# Fitting a nanobody to an ArsR family regulator

The target is a bacterial ArsR family transcriptional regulator: MDYENAAELLKIMGHPTRLRILMHLKNENKCVKNIWESLSLPQANVSQHLILMKNKGILNSERKGSQICYFLNNKSVMNILKYLEGGSDGLNP

The starting binder is a nanobody (VHH): QVQLQESGGGLVQAGGSLRLSCAASGSISDDDVVGWYRQAPGKQREFVAISINTFIEYAGSVKGRFTISRDNAKNTVYLQMNSLEPEDTAVYYCNVLIGSVSYWGQGTQVTVSA

Co-folded model of the target and the binder:
């Protein structure tokens, strides 16, 4: 295991807003536009997390006309999200 | 704790150019997210440009006309606005995400006359 890369991945995933974005992208299983609408969050707040996660290789984007859509294409992240979804309510204190 | 102050706004004719500056009271690194947003009268604040390291994204309406950049030695973020249109008229806000904390400036007015 590459512990530095694994730790960085978990650190970036370790934010409530980023987890909500990632879970939404996982469940949609497609390139998603206007994620902030689906999460009922301001675009400004979501946009900064999206580009951060793109920079870290967790998700990618495509331009569709005047809009940008995002998709999750990281298998490790997909597997971690599946575990968290099935693992517990509240993610273990 | 970090304060952001925009400057460089003003009145310009269509087709003109402006350069906005955003001075931060604290250090900005390449791993910090920087961005510009704008709010026209009666509208919600909208995304204009955002950057981290070598990644840059622009709103479709400004791509090719606007350029975001930064000078970390001066703790300053820039927005070069070329080929301005009346539809670009808005208050422009600087934004920086440092760690998990998002900071906003108070905004600078840009007015583009026909």
């Amino acid at each position: 295991m590459d512990y530095e890369n694994a730790a960085e991945l978990l650190k970036i995933m370790g934010h409530p807003t980023r987890l909500r974005i990632l879970m939404h992208l996982k469940n949609e299983n497609k390139c998603v536009k206007n994620i902030w609408e689906s999460l009922s969050l301001p675009q400004a707040n979501v946009s900064q997390h999206l580009i951060l996660m793109k920079n870290k290789g967790i998700l990618n984007s495509e331009r569709k006309g005047s809009q940008i859509c995002y998709f999750l294409n990281n298998k490790s992240v997909m597997n971690i999200l599946k575990y968290l979804e099935g693992g517990s309510d509240g993610l273990n204190p | 704790q970090v304060q952001l102050q925009e400057s460089g706004g003003g009145l310009v004719q269509a087709g003109g150019s402006l350069r906005l500056s955003c001075a931060a009271s604290g250090s900005i690194s390449d791993d910090d997210v920087v961005g510009w947003y704008r709010q026209a009268p009666g509208k919600q604040r909208e995304f204009v440009a955002i950057s981290i390291n070598t990644f840059i994204e622009y709103a479709g309406s400004v791509k090719g006309r606007f350029t975001i950049s930064r000078d970390n030695a001066k703790n300053t973020v820039y927005l070069q606005m070329n080929s301005l249109e009346p539809e670009d008229t808005a208050v422009y806000y600087c934004n920086v995400l440092i760690g998990s904390v998002s900071y906003w400036g108070q905004g600078t007015q840009v007015t583009v006359s026909a």

The site centres on a helical stretch of the target, from Gln43 to Asn55, with Ser61, Arg63, Ile68 and Tyr70 on neighbouring strands. The nanobody meets it with all three CDR loops and some framework. Residues are numbered sequentially along each chain, without an antibody numbering scheme.

All structures and binding outcomes here are computed, not measured. Each mutant is built from and compared with the reference, the best design so far.

## 1. V33M

Val33, in CDR1, rests against the target's Gln48 and Ile51. With V33M introduced, predicted affinity falls. The mutant has no reliable pose, perhaps because methionine is too long for this spot.

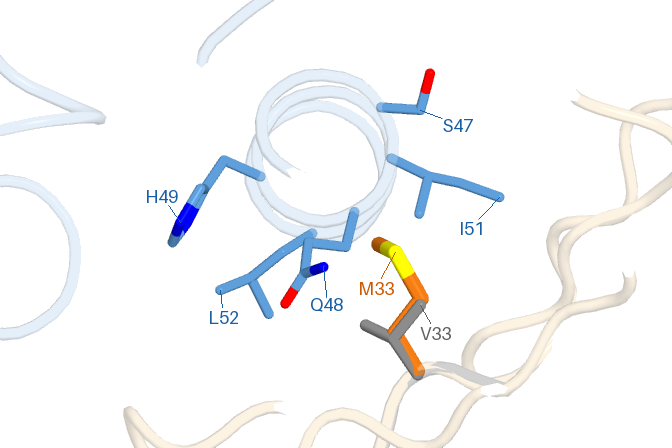
V33M laid onto the reference pose near target Gln48 and Ile51, with the old side chain gray, the new one orange and target residues blue. The close-ups each come from a single predicted structure, whose polar contacts are dashed; the discussion ignores those that don't recur across predictions.

## 2. L97K

Leu97, in CDR3, packs against target Gln48. If L97K goes ahead, the reference is expected to remain the better binder. No dependable pose emerges; a positive charge may be unwelcome near the target's Arg18.

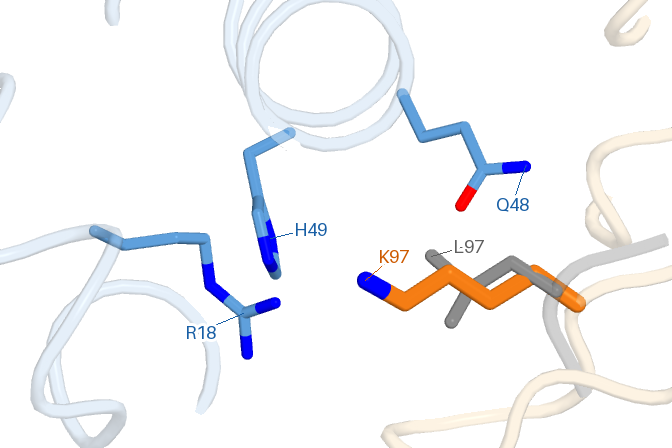
L97K with target Arg18, Gln48 and His49.

## 3. L97I

Isoleucine is a subtler replacement for the same leucine on target Gln48. Introducing L97I decreases predicted affinity, and the pose is again uncertain. Since both residues are hydrophobic, shape probably matters too.

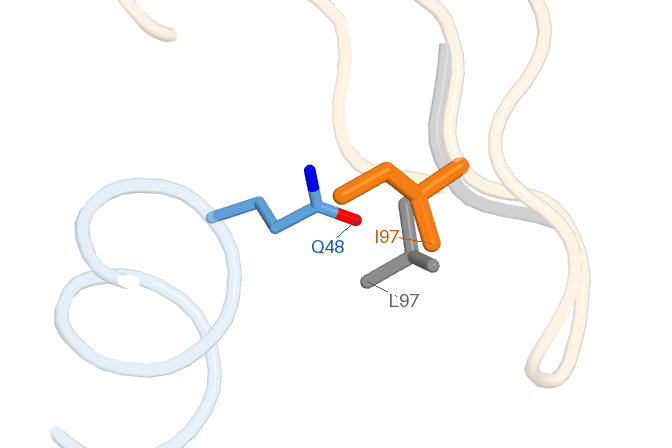
L97I laid onto the reference pose beside target Gln48.

## 4. F55N

Phe55, in CDR2, lies against target Ile51, Lys54 and Asn55. For F55N, predicted binding goes up. The new asparagine still touches Ile51 and forms a hydrogen bond with the target's Asn55, suggesting that this partly polar patch prefers a polar partner. The mutant becomes the reference.

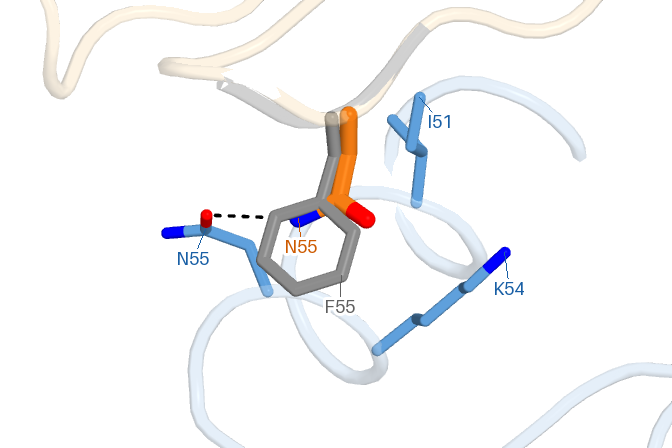
F55N with target Ile51, Lys54 and Asn55.

## 5. L97F

In this reference, Leu97 touches target Gln48 and His49. With L97F introduced, modelled affinity rises. Phenylalanine keeps both contacts, and its flat ring may fit them better. Elsewhere, binder Ser100 gains a hydrogen bond to target Arg18, while binder Val33 loses touch with target Leu52. L97F is carried forward.

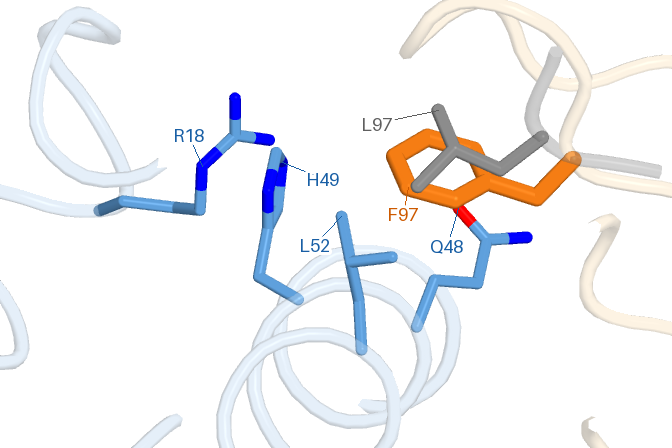
L97F with target Arg18, Gln48, His49 and Leu52.

## 6. I52L

Ile52, in CDR2, sits against target Ile51, Leu52 and Asn55. If I52L goes ahead, the reference is predicted to be by far the better binder. Leucine touches the same residues, but the binder's Asn53 loses its hydrogen bond and packing with target Asn55. The altered branching may nudge the loop out of place.

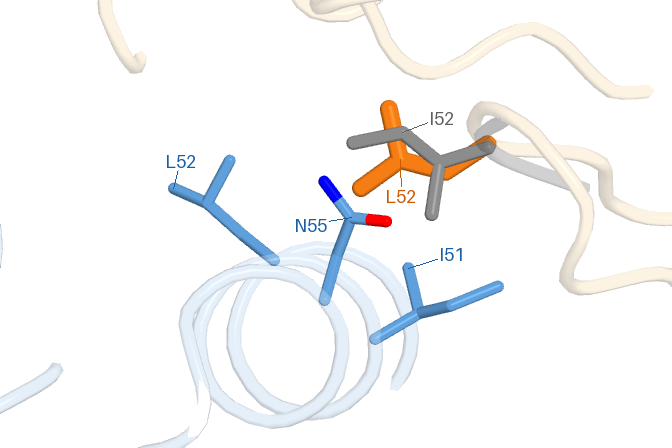
I52L with target Ile51, Leu52 and Asn55.

## 7. F97Y

This mutation adds a hydroxyl to the ring lying on target Gln48 and His49. Introducing F97Y sharply decreases predicted affinity. The ring's contacts survive, but the bond from binder Ser100 to target Arg18 disappears. The hydroxyl may crowd that corner.

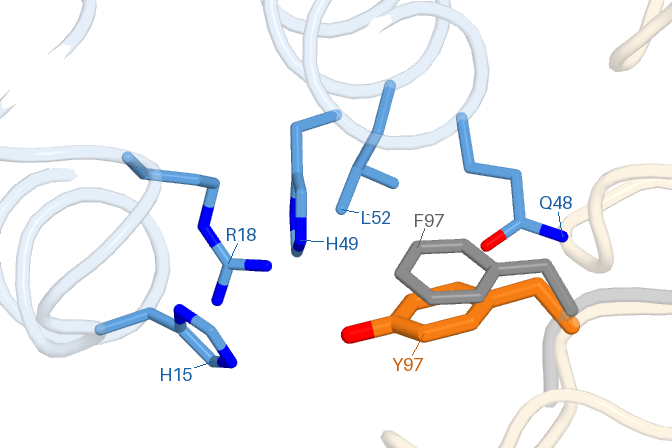
F97Y with target His15, Arg18, Gln48, His49 and Leu52.

## 8. E57D and Y58M

In CDR2, Glu57 forms a salt bridge with target Lys54, hydrogen bonds to Ser61 and Tyr70, and touches Ile51 and Ile68. The binder's Tyr58 makes a backbone hydrogen bond to target Arg63. For E57D with Y58M, predicted binding goes down.

Met58 keeps the backbone bond. Asp57 keeps the salt bridge and packing but loses both hydrogen bonds, and binder Asn53 lets go of target Asn55. Aspartate may be too short, though the two mutations cannot be judged separately.

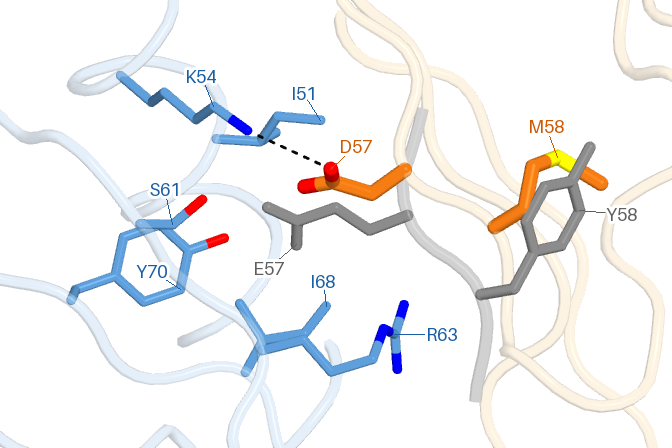
E57D and Y58M with target Lys54, Ser61, Arg63 and Tyr70.

## 9. S100D

Ser100, in CDR3, hydrogen bonds to target Arg18. With S100D introduced, predicted affinity rises. Aspartate forms a salt bridge with Arg18 and also touches target His15, so complementary charge is the likely benefit. This mutant is the new reference.

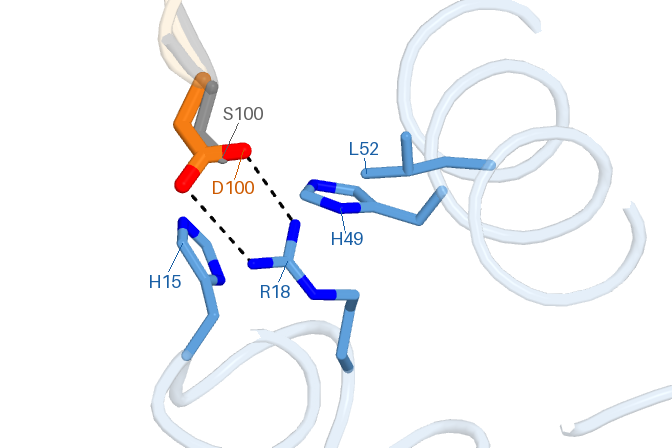
S100D with target His15 and Arg18.

## 10. I52L and N55D

Binder Ile52 touches target Ile51, Leu52 and Asn55. Binder Asn55 touches target Ile51 and Lys54 and hydrogen bonds to target Asn55. If I52L and N55D go ahead, the reference is expected to stay the stronger binder.

Both positions keep their contacts, and Asp55 adds a salt bridge to Lys54. However, binder Asn53 loses its hydrogen bond, as it did with I52L alone. That casts suspicion on the leucine and leaves the value of N55D open.

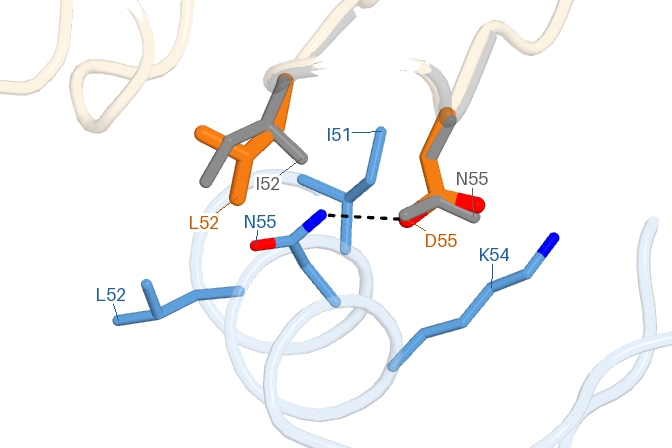
I52L and N55D with target Ile51, Leu52, Lys54 and Asn55.

## 11. D100L

Asp100 pairs with target Arg18 and touches His15. Introducing D100L greatly decreases modelled affinity. Leucine only grazes target Arg18 and Leu52, and a regained contact between binder Glu57 and target Ile51 does not compensate. Arg18 appears to want a polar partner, preferably an acid.

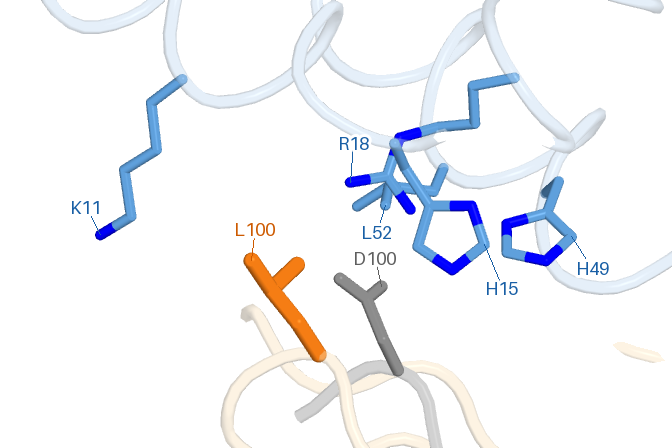
D100L with target His15, Arg18 and Leu52.

## 12. S102M

Ser102, in CDR3, hydrogen bonds to target Gln48. For S102M, predicted binding goes down. Methionine spreads over target Ala44, Asn45 and Gln48 but gives up the bond, which seems to be worth more than the added packing.

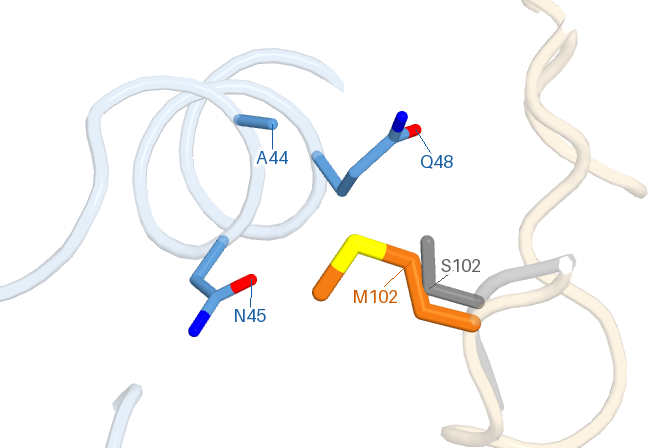
S102M with target Ala44, Asn45 and Gln48.

## 13. E57F

In the current reference, Glu57 has its salt bridge to target Lys54, a hydrogen bond to Ser61 and contact with Ile68. With E57F introduced, predicted affinity falls steeply. There is no trustworthy pose, plausibly because phenylalanine can supply neither polar interaction.

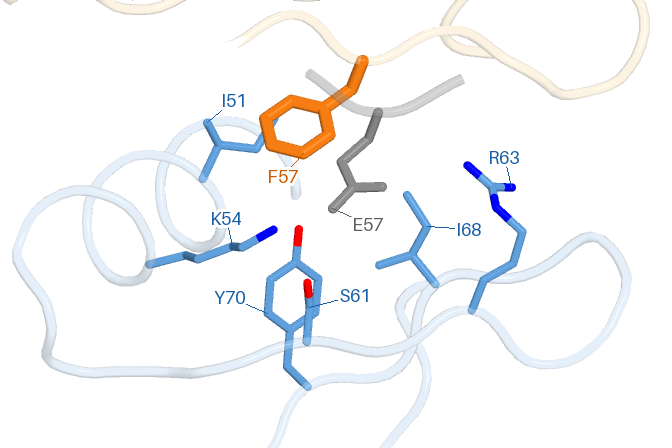
E57F with target Lys54, Ser61 and Ile68.

## 14. E57T and N95D

Threonine replaces the glutamate that holds target Lys54 and Ser61, and aspartate replaces Asn95, a CDR3 residue hydrogen bonded to target Gln48. If both go ahead, the reference is predicted to bind much better than the mutant. The pose is uncertain. Losing the charge at 57 could explain the drop, but N95D may contribute.

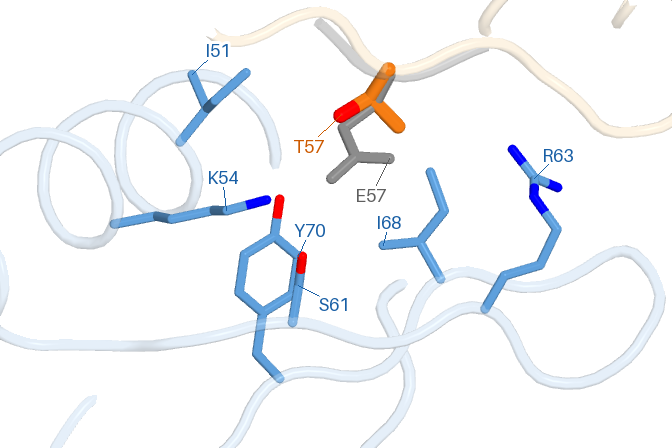
E57T laid onto the reference pose near target Lys54, Ser61 and Ile68.

## 15. E57Y

Tyrosine brings a ring and a hydroxyl to Glu57's place beside target Lys54, Ser61 and Ile68. Introducing E57Y sharply decreases predicted affinity, with no convincing pose. A hydroxyl on a bulky ring seems a poor substitute for the carboxylate.

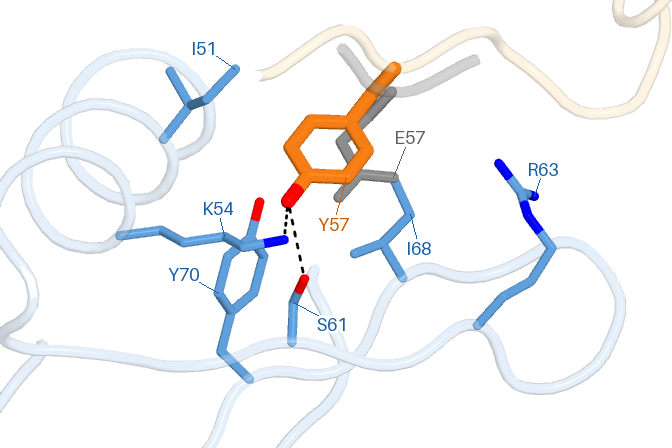
E57Y with target Lys54, Ser61 and Ile68.

## 16. E57V

Valine puts a small hydrophobic group where Glu57 meets those same target residues. For E57V, predicted binding goes far down. Only the Ile68 contact remains, and binder Ile50 loses touch with target Gln48. Bulk alone therefore seems unlikely to explain the losses at 57; the missing charge is common to all the large ones.

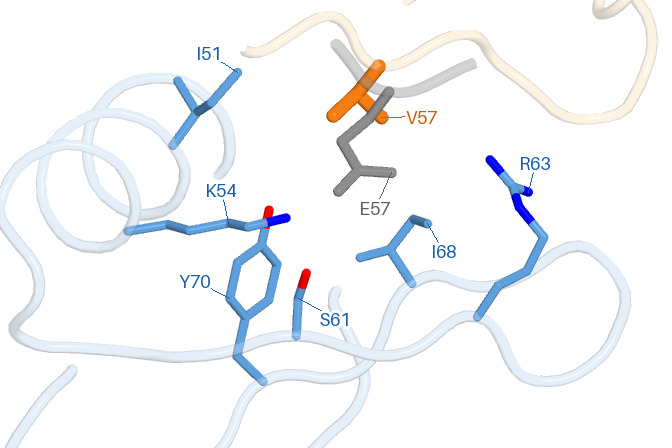
E57V with target Lys54, Ser61 and Ile68.

## 17. S51A and S102T

Ser51, in CDR2, only brushes target Ile51, while the binder's Ser102 hydrogen bonds to target Gln48. With S51A and S102T introduced, predicted affinity rises.

Ala51 remains at the margin. Thr102 keeps the bond and adds packing against Gln48, although binder Asn95 loses its own bond to that residue. Threonine's combination of hydroxyl and methyl is a plausible cause, but neither mutation is tested alone. Both enter the reference.

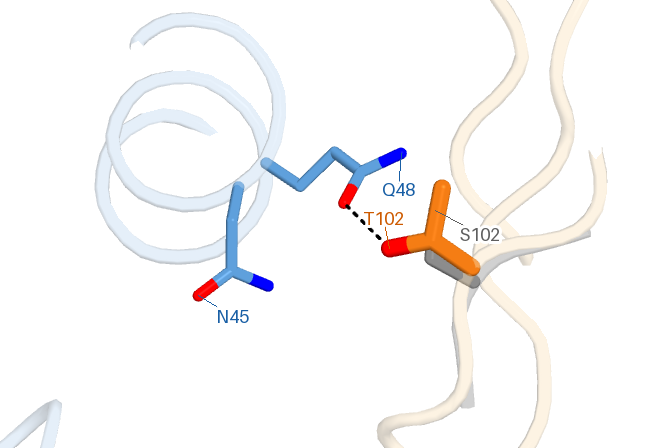
S102T with target Asn45 and Gln48.

## 18. N53K

Asn53, in CDR2, hydrogen bonds to target Asn55. If N53K goes ahead, the mutant is expected to roughly match the reference, which stays in place.

Lysine hardly reaches Asn55. Binder Lys63 gains contact with target Arg63, and binder Glu57 loses a hydrogen bond to target Tyr70. The Asn53 bond thus looks dispensable here, so its loss may not explain the I52L results, for which the contacts offer no other clear cause.

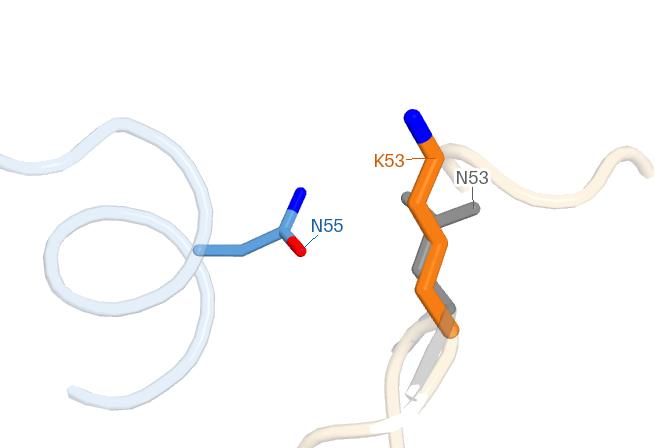
N53K beside target Asn55.

## What this target wants

The best design is mutant 17, carrying S51A, F55N, L97F, S100D and S102T: QVQLQESGGGLVQAGGSLRLSCAASGSISDDDVVGWYRQAPGKQREFVAIAINTNIEYAGSVKGRFTISRDNAKNTVYLQMNSLEPEDTAVYYCNVFIGDVTYWGQGTQVTVSA

It is predicted to bind far better than the starting nanobody, and its interface is modelled with confidence.

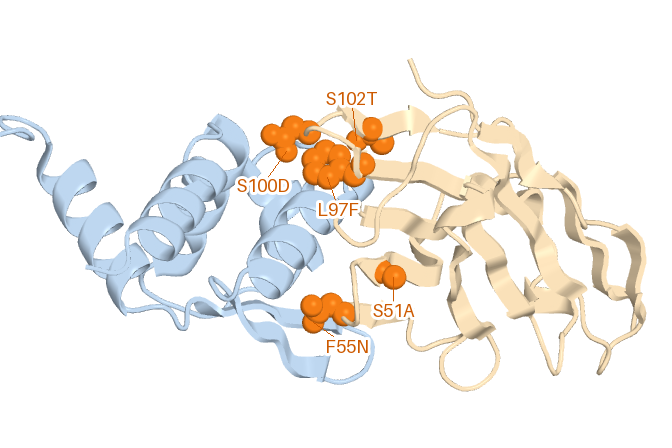
The final complex, with the target pale blue, the binder pale orange and side chains that differ from the start as orange spheres.

The predictions favor a closely fitted hydrophobic centre. Binder Val33, Ile50 and Ile52 cover the target helix around Gln48 and Ile51, Phe97 lies on Gln48 and His49, and framework Tyr37 and Trp104 rest on Ala44.

Around that centre, they favor two acids: binder Glu57 for target Lys54, with the reach to bond to Ser61 and Tyr70, and binder Asp100 for target Arg18. Small polar side chains suit binder positions 55 and 102, with asparagine facing target Asn55 and threonine facing target Gln48.

The changes to avoid, by these predictions, are uncharged residues at 57, leucine at 52 or 100, methionine at 33 or 102, and lysine, isoleucine or tyrosine at 97. Even a shifted branch or one added hydroxyl can carry a large predicted cost.